# Reading the interface of a minibinder against a MaoC-like domain protein

The starting design was a 77-residue minibinder, modelled with one strand paired along a strand of its target, a MaoC-like domain protein, and two helices resting against the target's helices.

Target sequence: MTRVQIARYAGAVGDFNPIHVDEEFARAAGLPSVIAHGPLTLTLVIDALISQLGTGTLRRFDARLRAPVLPGDVLTVVPTGDVVEIRTGAGKVVATANVVVENP

Starting design: NLNRNYSAAIEAELDGGGNERVIIDFAPPARSLEEALEAVRGALEAGKLEPAAERRAQGLLALYRIIVRRQRARRAQ

The predicted pose of the binder on its target:
């Protein structure tokens, strides 16, 4: 996740909430930095999940956002029992998902 | 011609703690990010999504051009 991705997304959808674009505002609001928009994060999660499916196909994607994604975060998909966790390099869980995959 | 009509049922919920939930059912099941995003486009074009689901679907499609362009560039190399 990069600040450029966040800025491009902000322009594409017209969502210029200062928590996404204004570092001073975001920090004054108690955030470590600007944060990614929820749908930007979900798009990257879907891409990562599909990349790990092999020959499987994605029937259902049921995801919950758990924490903000920051610039510099690298997202890793970690299957944990019946749930898929999406973690940063620091190990923070930013999303969880239940997925239904159909095999060929 | 059935393969031209990807669709999805999309639901979105927001809670007061900032926990967002998005549920997408693909019909047919998605084999690629391109197929997943085409299903989302179809759901938007149908015009029956609740406002929260509509906003999430629009957000998912906003990156479609960027993601598809990157995939095509990799194949060209």
């Amino acid at each position: 996740m990069t600040r450029v991705q966040i800025a491009r997304y902000a322009g594409a959808v017209g969502d210029f909430n200062p928590i996404h674009v204004d570092e001073e505002f975001a920090r004054a609001a108690g955030l470590p930095s600007v944060i990614a928009h929820g749908p930007l994060t979900l798009t990257l999660v879907i891409d990562a999940l599909i990349s790990q499916l092999g020959t499987g196909t994605l029937r259902r994607f049921d995801a919950r956002l758990r924490a903000p994604v920051l610039p510099g975060d690298v997202l890793t998909v970690v299957p944990t029992g019946d749930v898929v966790e999406i973690r940063t390099g620091a190990g923070k869980v930013v999303a969880t998902a239940n997925v239904v995959v159909e095999n060929p | 011609n059935l393969n031209r009509n990807y669709s999805a049922a999309i639901e979105a919920e927001l809670d007061g703690g900032g926990n967002e939930r998005v549920i997408i059912d693909f019909a047919p099941p998605a084999r690629s990010l391109e197929e997943a995003l085409e299903a989302v486009r179809g759901a938007l074009e149908a015009g029956k999504l609740e406002p929260a689901a509509e906003r999430r679907a629009q957000g998912l499609l906003a990156l479609y051009r960027i993601i598809v362009r990157r995939q095509r560039a990799r194949r060209a190399q």

Every structure and outcome here came from computation, and none from measurement.

Along the binder's second strand, V22, I24 and F26 formed backbone hydrogen bonds with target A63, F61 and R59, while R21 and D25 made salt bridges to target D62 and R60. The binder's first helix contributed L33, and its second contributed R56, L60, A62, L63 and I66.

Each design below was made by editing the incumbent, the best binder so far, and was compared with it.

## 1. F26R

The predicted effect of F26R was a large drop in target engagement. Binder F26 had packed against target L58 and R59 and hydrogen-bonded to the latter through its backbone. With arginine, no reliable pose emerged. A positive charge beside target R59 and R60 may have been a poor substitute for an aromatic ring.

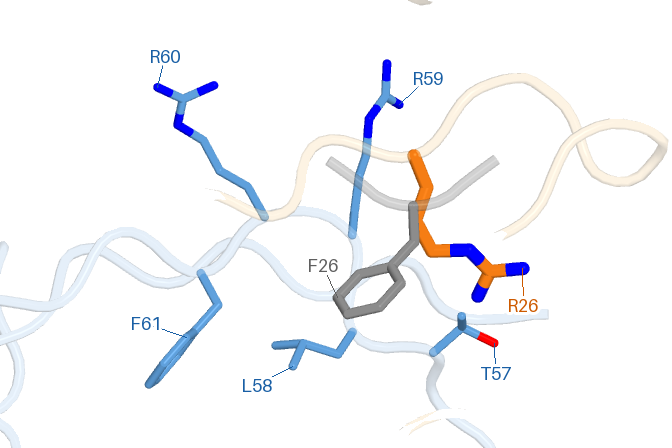
F26R beside target T57 to F61, with the old side chain gray, the new one orange and target residues blue. Throughout, dashed lines are the polar contacts of just the one model drawn; the discussion ignores those that don't recur across predictions.

## 2. F26Q

By the model's reckoning, F26Q made a far weaker binder than the incumbent. The variant could not be placed with confidence. Glutamine is neutral, so charge repulsion could not explain both losses at this strand position; losing the ring against target L58 and R59 could.

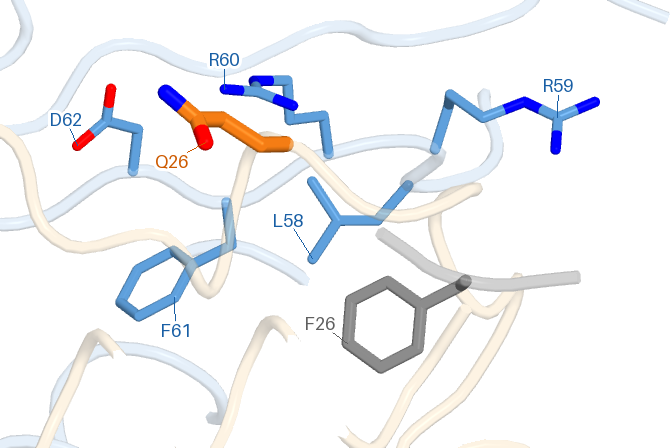
F26Q, overlaid on the incumbent's pose, with target L58 to D62.

## 3. F26N

The F26N form was predicted to grip the target much less tightly. Asparagine is short and polar, and probably could not cover the surface that phenylalanine had occupied beside target L58. Again the pose was uncertain.

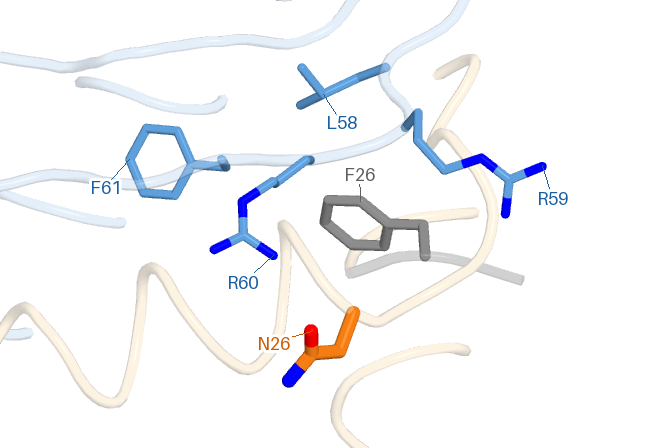
F26N, overlaid on the incumbent's pose, with target L58 to F61.

## 4. L60F

Relative to the incumbent, L60F seemed to leave modelled complex formation unaffected. On the binder's second helix, leucine and phenylalanine both lay against target L42 and T43. The site apparently accepted a larger hydrophobic group without rewarding it, and leucine stayed.

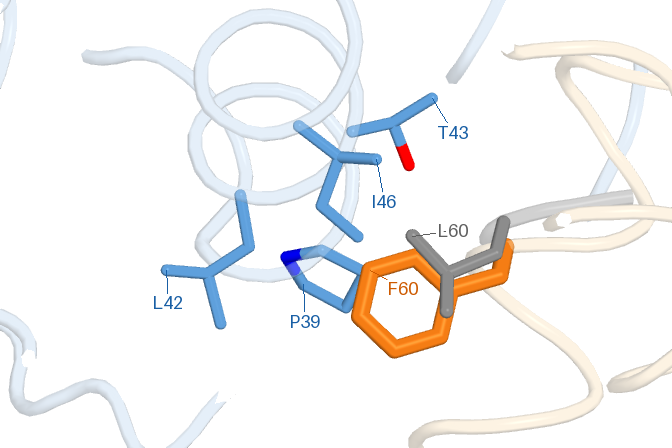
L60F with target P39, L42, T43 and I46.

## 5. E20Q+L60S

Under E20Q+L60S, interaction with the target was predicted to be strongly disfavoured. Binder loop residue E20 had touched target L65 and shared a backbone hydrogen bond with it, but the variant had no dependable pose. Glutamine can keep a backbone bond, whereas serine removes most of the hydrophobic surface facing target L42 and T43. That made L60S the likelier cause, though neither edit was tested alone.

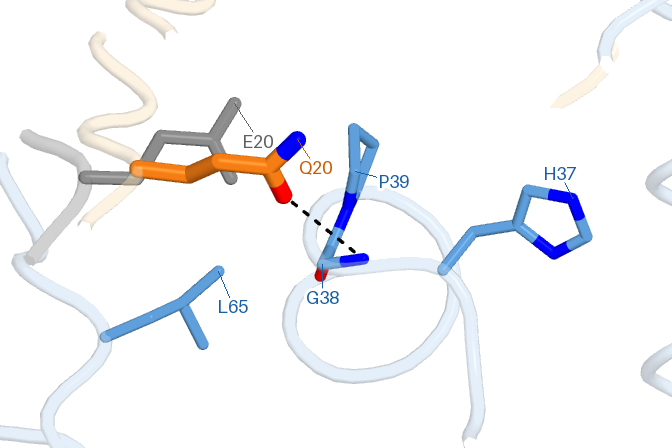
E20Q with target H37, G38, P39 and L65.

## 6. L33D

Compared with the incumbent, the binder carrying L33D showed a large loss of predicted affinity. L33, on the binder's first helix, had rested on target I46 and D47. No trustworthy pose remained to inspect, but aspartate would plausibly give up hydrophobic packing and bring a negative charge close to target D47.

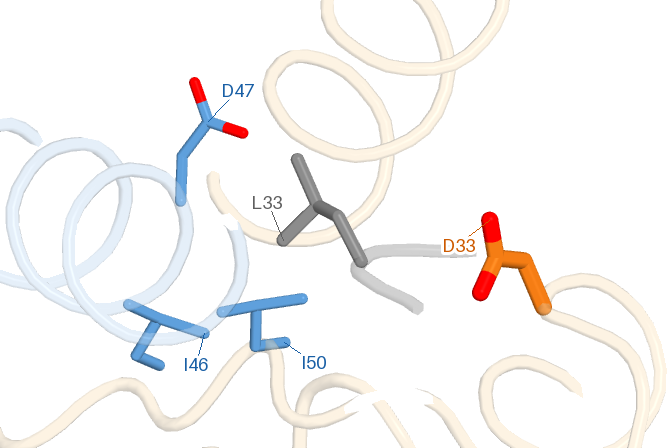
L33D, overlaid on the incumbent's pose, with target I46, D47 and I50.

## 7. A62Q

A62Q had little effect on computed target engagement. This position on the binder's second helix touched target A12 with either side chain. Glutamine evidently found room but no new partner, and the edit was not kept.

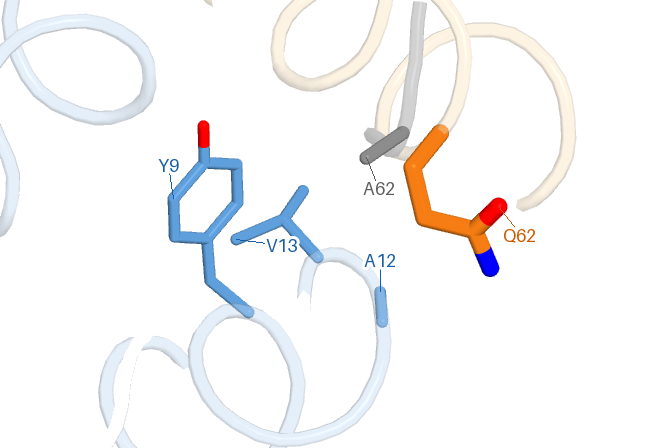
A62Q with target Y9, A12 and V13.

## 8. F26Y+L60S

The model rated F26Y+L60S a far weaker binder than the incumbent. It could not settle on a pose. Tyrosine preserved the ring that had met target L58 and R59 but added a hydroxyl, while serine shortened a packing residue on the binder's second helix. L60S had now appeared in two large losses, so tyrosine's own effect remained unknown.

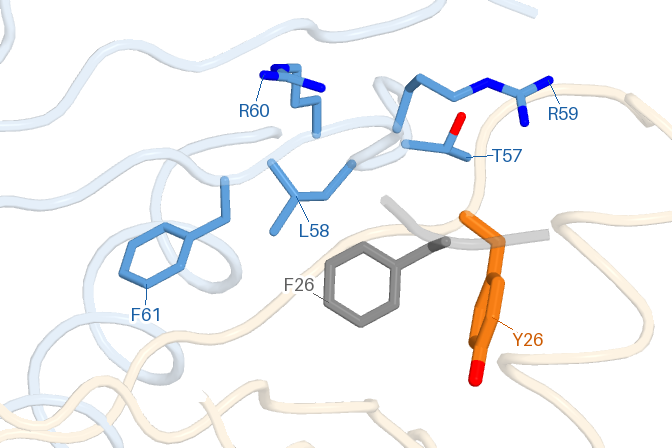
F26Y, overlaid on the incumbent's pose, with target T57 to F61.

## 9. N19E+V22Y

N19E+V22Y seemed to disfavour complex formation in the prediction. Binder N19, in a loop, had only grazed target L65 and R66, whereas strand residue V22 had packed against target L42. Tyrosine may have been too bulky there, but the variant's placement was uncertain and the edits were not separated. The starting design remained the incumbent.

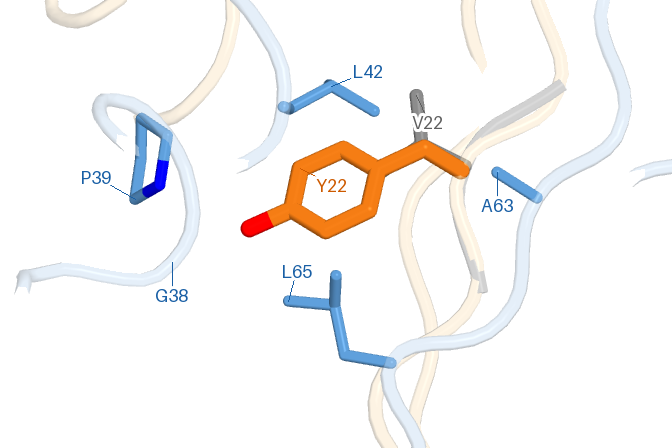
V22Y with target G38, P39, L42, A63 and L65.

## 10. L63A

With L63A, the modelled interaction was strongly favoured. Alanine on the binder's second helix kept leucine's partners, target Y9, L40 and T43. Further along that helix, I66 gained packing against target Q5 and Y9, and I67 against target T43, although binder R56 lost touch with target P39.

The smaller side chain probably let the helix settle closer, which shows why an edit's neighbours deserve inspection too. This design became the incumbent.

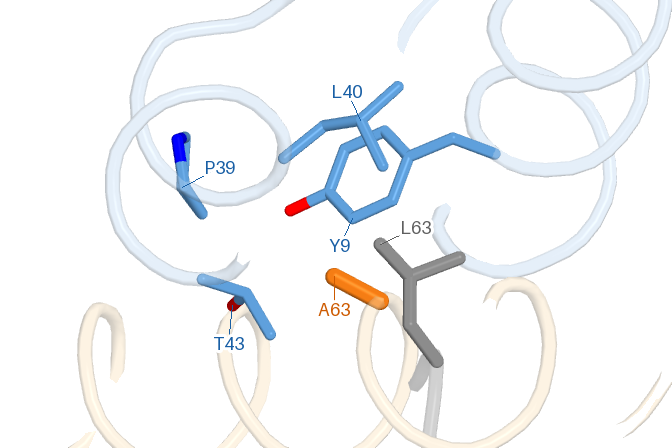
L63A with target Y9, P39, L40 and T43.

## 11. Y64M

The binder carrying Y64M showed a gain in predicted affinity over the new incumbent. Tyrosine on the second helix had only brushed target T43; methionine packed against it, perhaps because a flexible chain fitted better than a rigid ring. Binder L33 also reached target T43, R56 regained target P39, and L60 exchanged target T43 for P39. Y64M was carried forward with L63A.

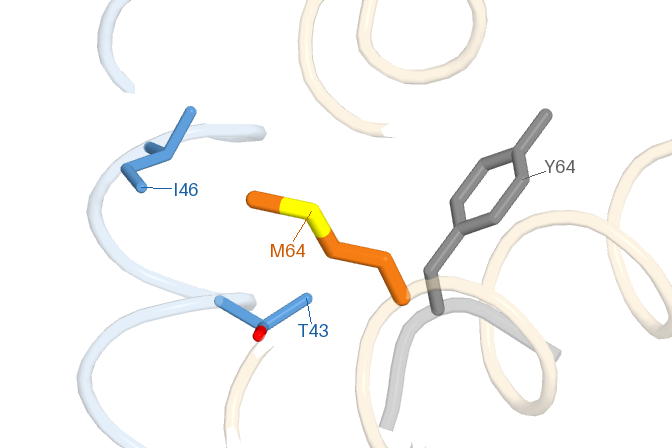
Y64M with target T43 and I46.

## 12. R21F+F26R

R21F+F26R sharply reduced predicted target engagement. Binder R21 had formed a salt bridge with target D62, despite lying near target R64. In a shifted pose, F21 instead met target L42, and R26 held no stable contact. The backbone bonds from binder E20 and V22 to target L65 and A63 disappeared, while binder E13 found hydrogen bonds to target H20 and G38.

Strand pairing had evidently been disrupted. F26R alone had been very costly earlier, so R21F could not be judged separately.

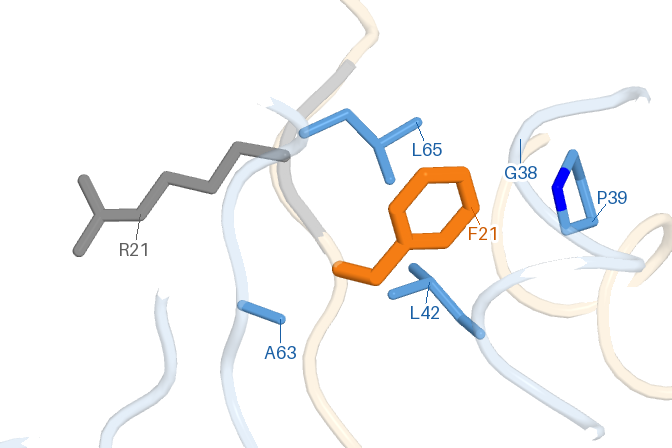
R21F, with the incumbent overlaid on the new pose, beside target G38, P39, L42, A63 and L65.

## 13. A27D

By the model's estimate, the A27D variant was about as good a binder as the incumbent. Alanine on the binder's second strand had scarcely reached target R59, and aspartate formed a salt bridge with it. The cost of taking water away from both charges may have offset their attraction. The edit was not retained.

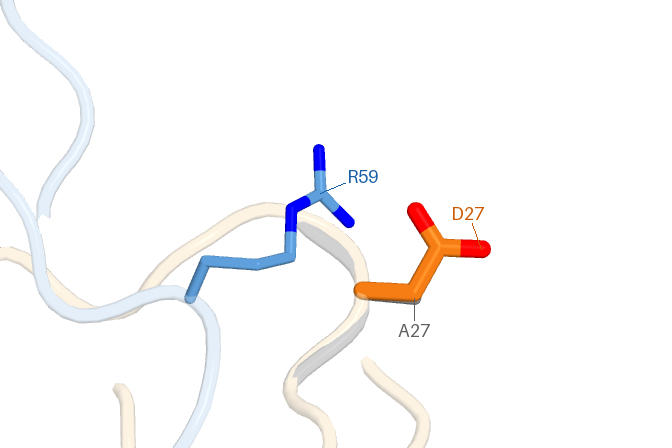
A27D with target R59.

## 14. R56M+R70E

Relative to the incumbent, R56M+R70E seemed to favour modelled complex formation. Both edits lay on the binder's second helix. M56 kept arginine's contact with target P39 and added target L42, a nonpolar pair suited to methionine. R70 had only skimmed target T2 and Q5, whereas E70 packed against and hydrogen-bonded to target Q5 and formed a salt bridge with target R8.

Elsewhere, binder V22 gained target F61, while L60 lost target L42 and I67 lost target L40. Either edit could have supplied the benefit, and both entered the incumbent.

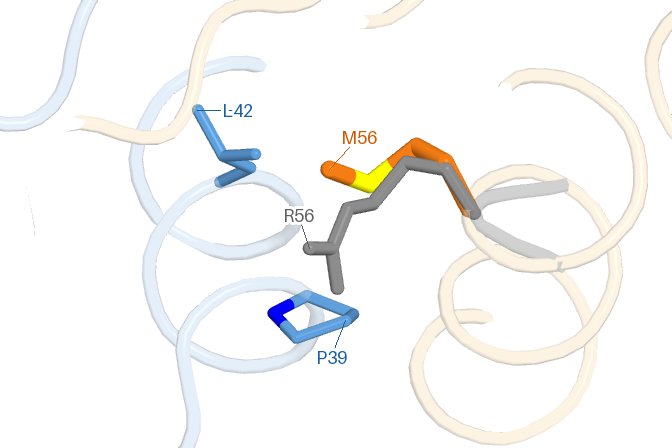
R56M with target P39 and L42.

## 15. E13D

Under E13D, the computed interaction was essentially unaffected. Neither acid made a lasting target contact from this position on the binder's first strand, so shortening it presumably mattered little. The incumbent stood.

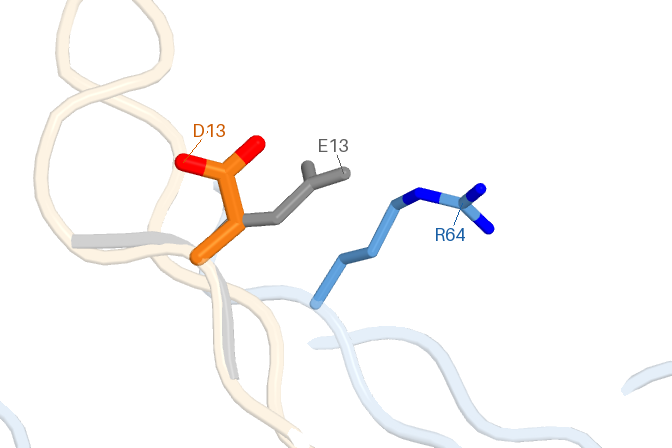
E13D with target R64.

## 16. I23V

Compared with the incumbent, the binder carrying I23V showed no real change in predicted affinity. Both branched side chains suit a strand, and both packed against target D62. A salt bridge appeared between binder E13 and target R64 without evident benefit, and the edit was not kept.

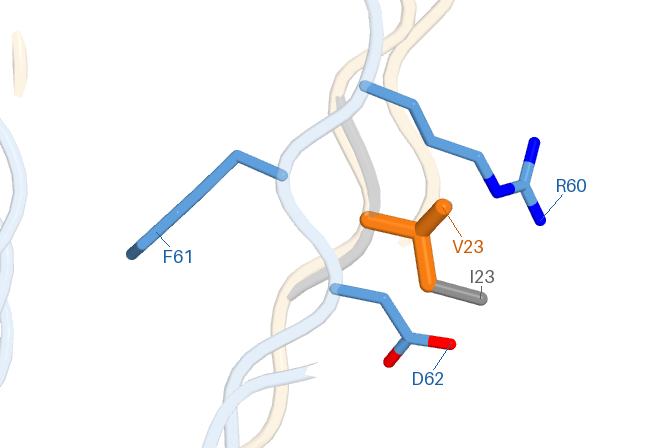
I23V with target R60, F61 and D62.

## What the predictions favoured

The best design was design 14, carrying R56M+L63A+Y64M+R70E. It ranked far above the start and had a confidently predicted interface.

Final design: NLNRNYSAAIEAELDGGGNERVIIDFAPPARSLEEALEAVRGALEAGKLEPAAERMAQGLLAAMRIIVREQRARRAQ

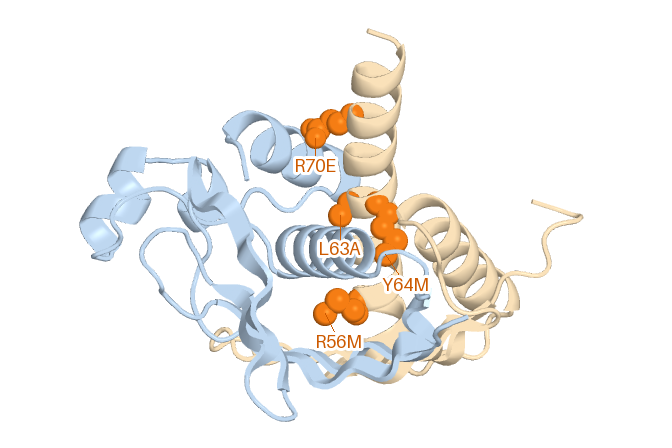
The whole final complex, with the target pale blue, the binder pale orange and the side chains changed by R56M+L63A+Y64M+R70E as orange spheres.

The predictions favoured a binder whose backbone paired with target R59 to L65, with phenylalanine at binder position 26 and hydrophobic side chains at 22, 33 and 60. Polar or charged replacements at 26 and aspartate at 33 were the clearest things to avoid. Serine at 60 and tyrosine at 22 were also suspect, though seen only in paired edits. Binder positions 13, 23, 27 and 62 tolerated the changes tried, and an extra salt bridge did not guarantee a gain.

All the predicted gains came from the binder's second helix. There the model preferred a small residue at 63 against target Y9, L40 and T43, and a flexible hydrophobic one at 64 against target T43. It also favoured, as a pair, methionine at 56 beside target P39 and L42 and glutamate at 70 facing target Q5 and R8.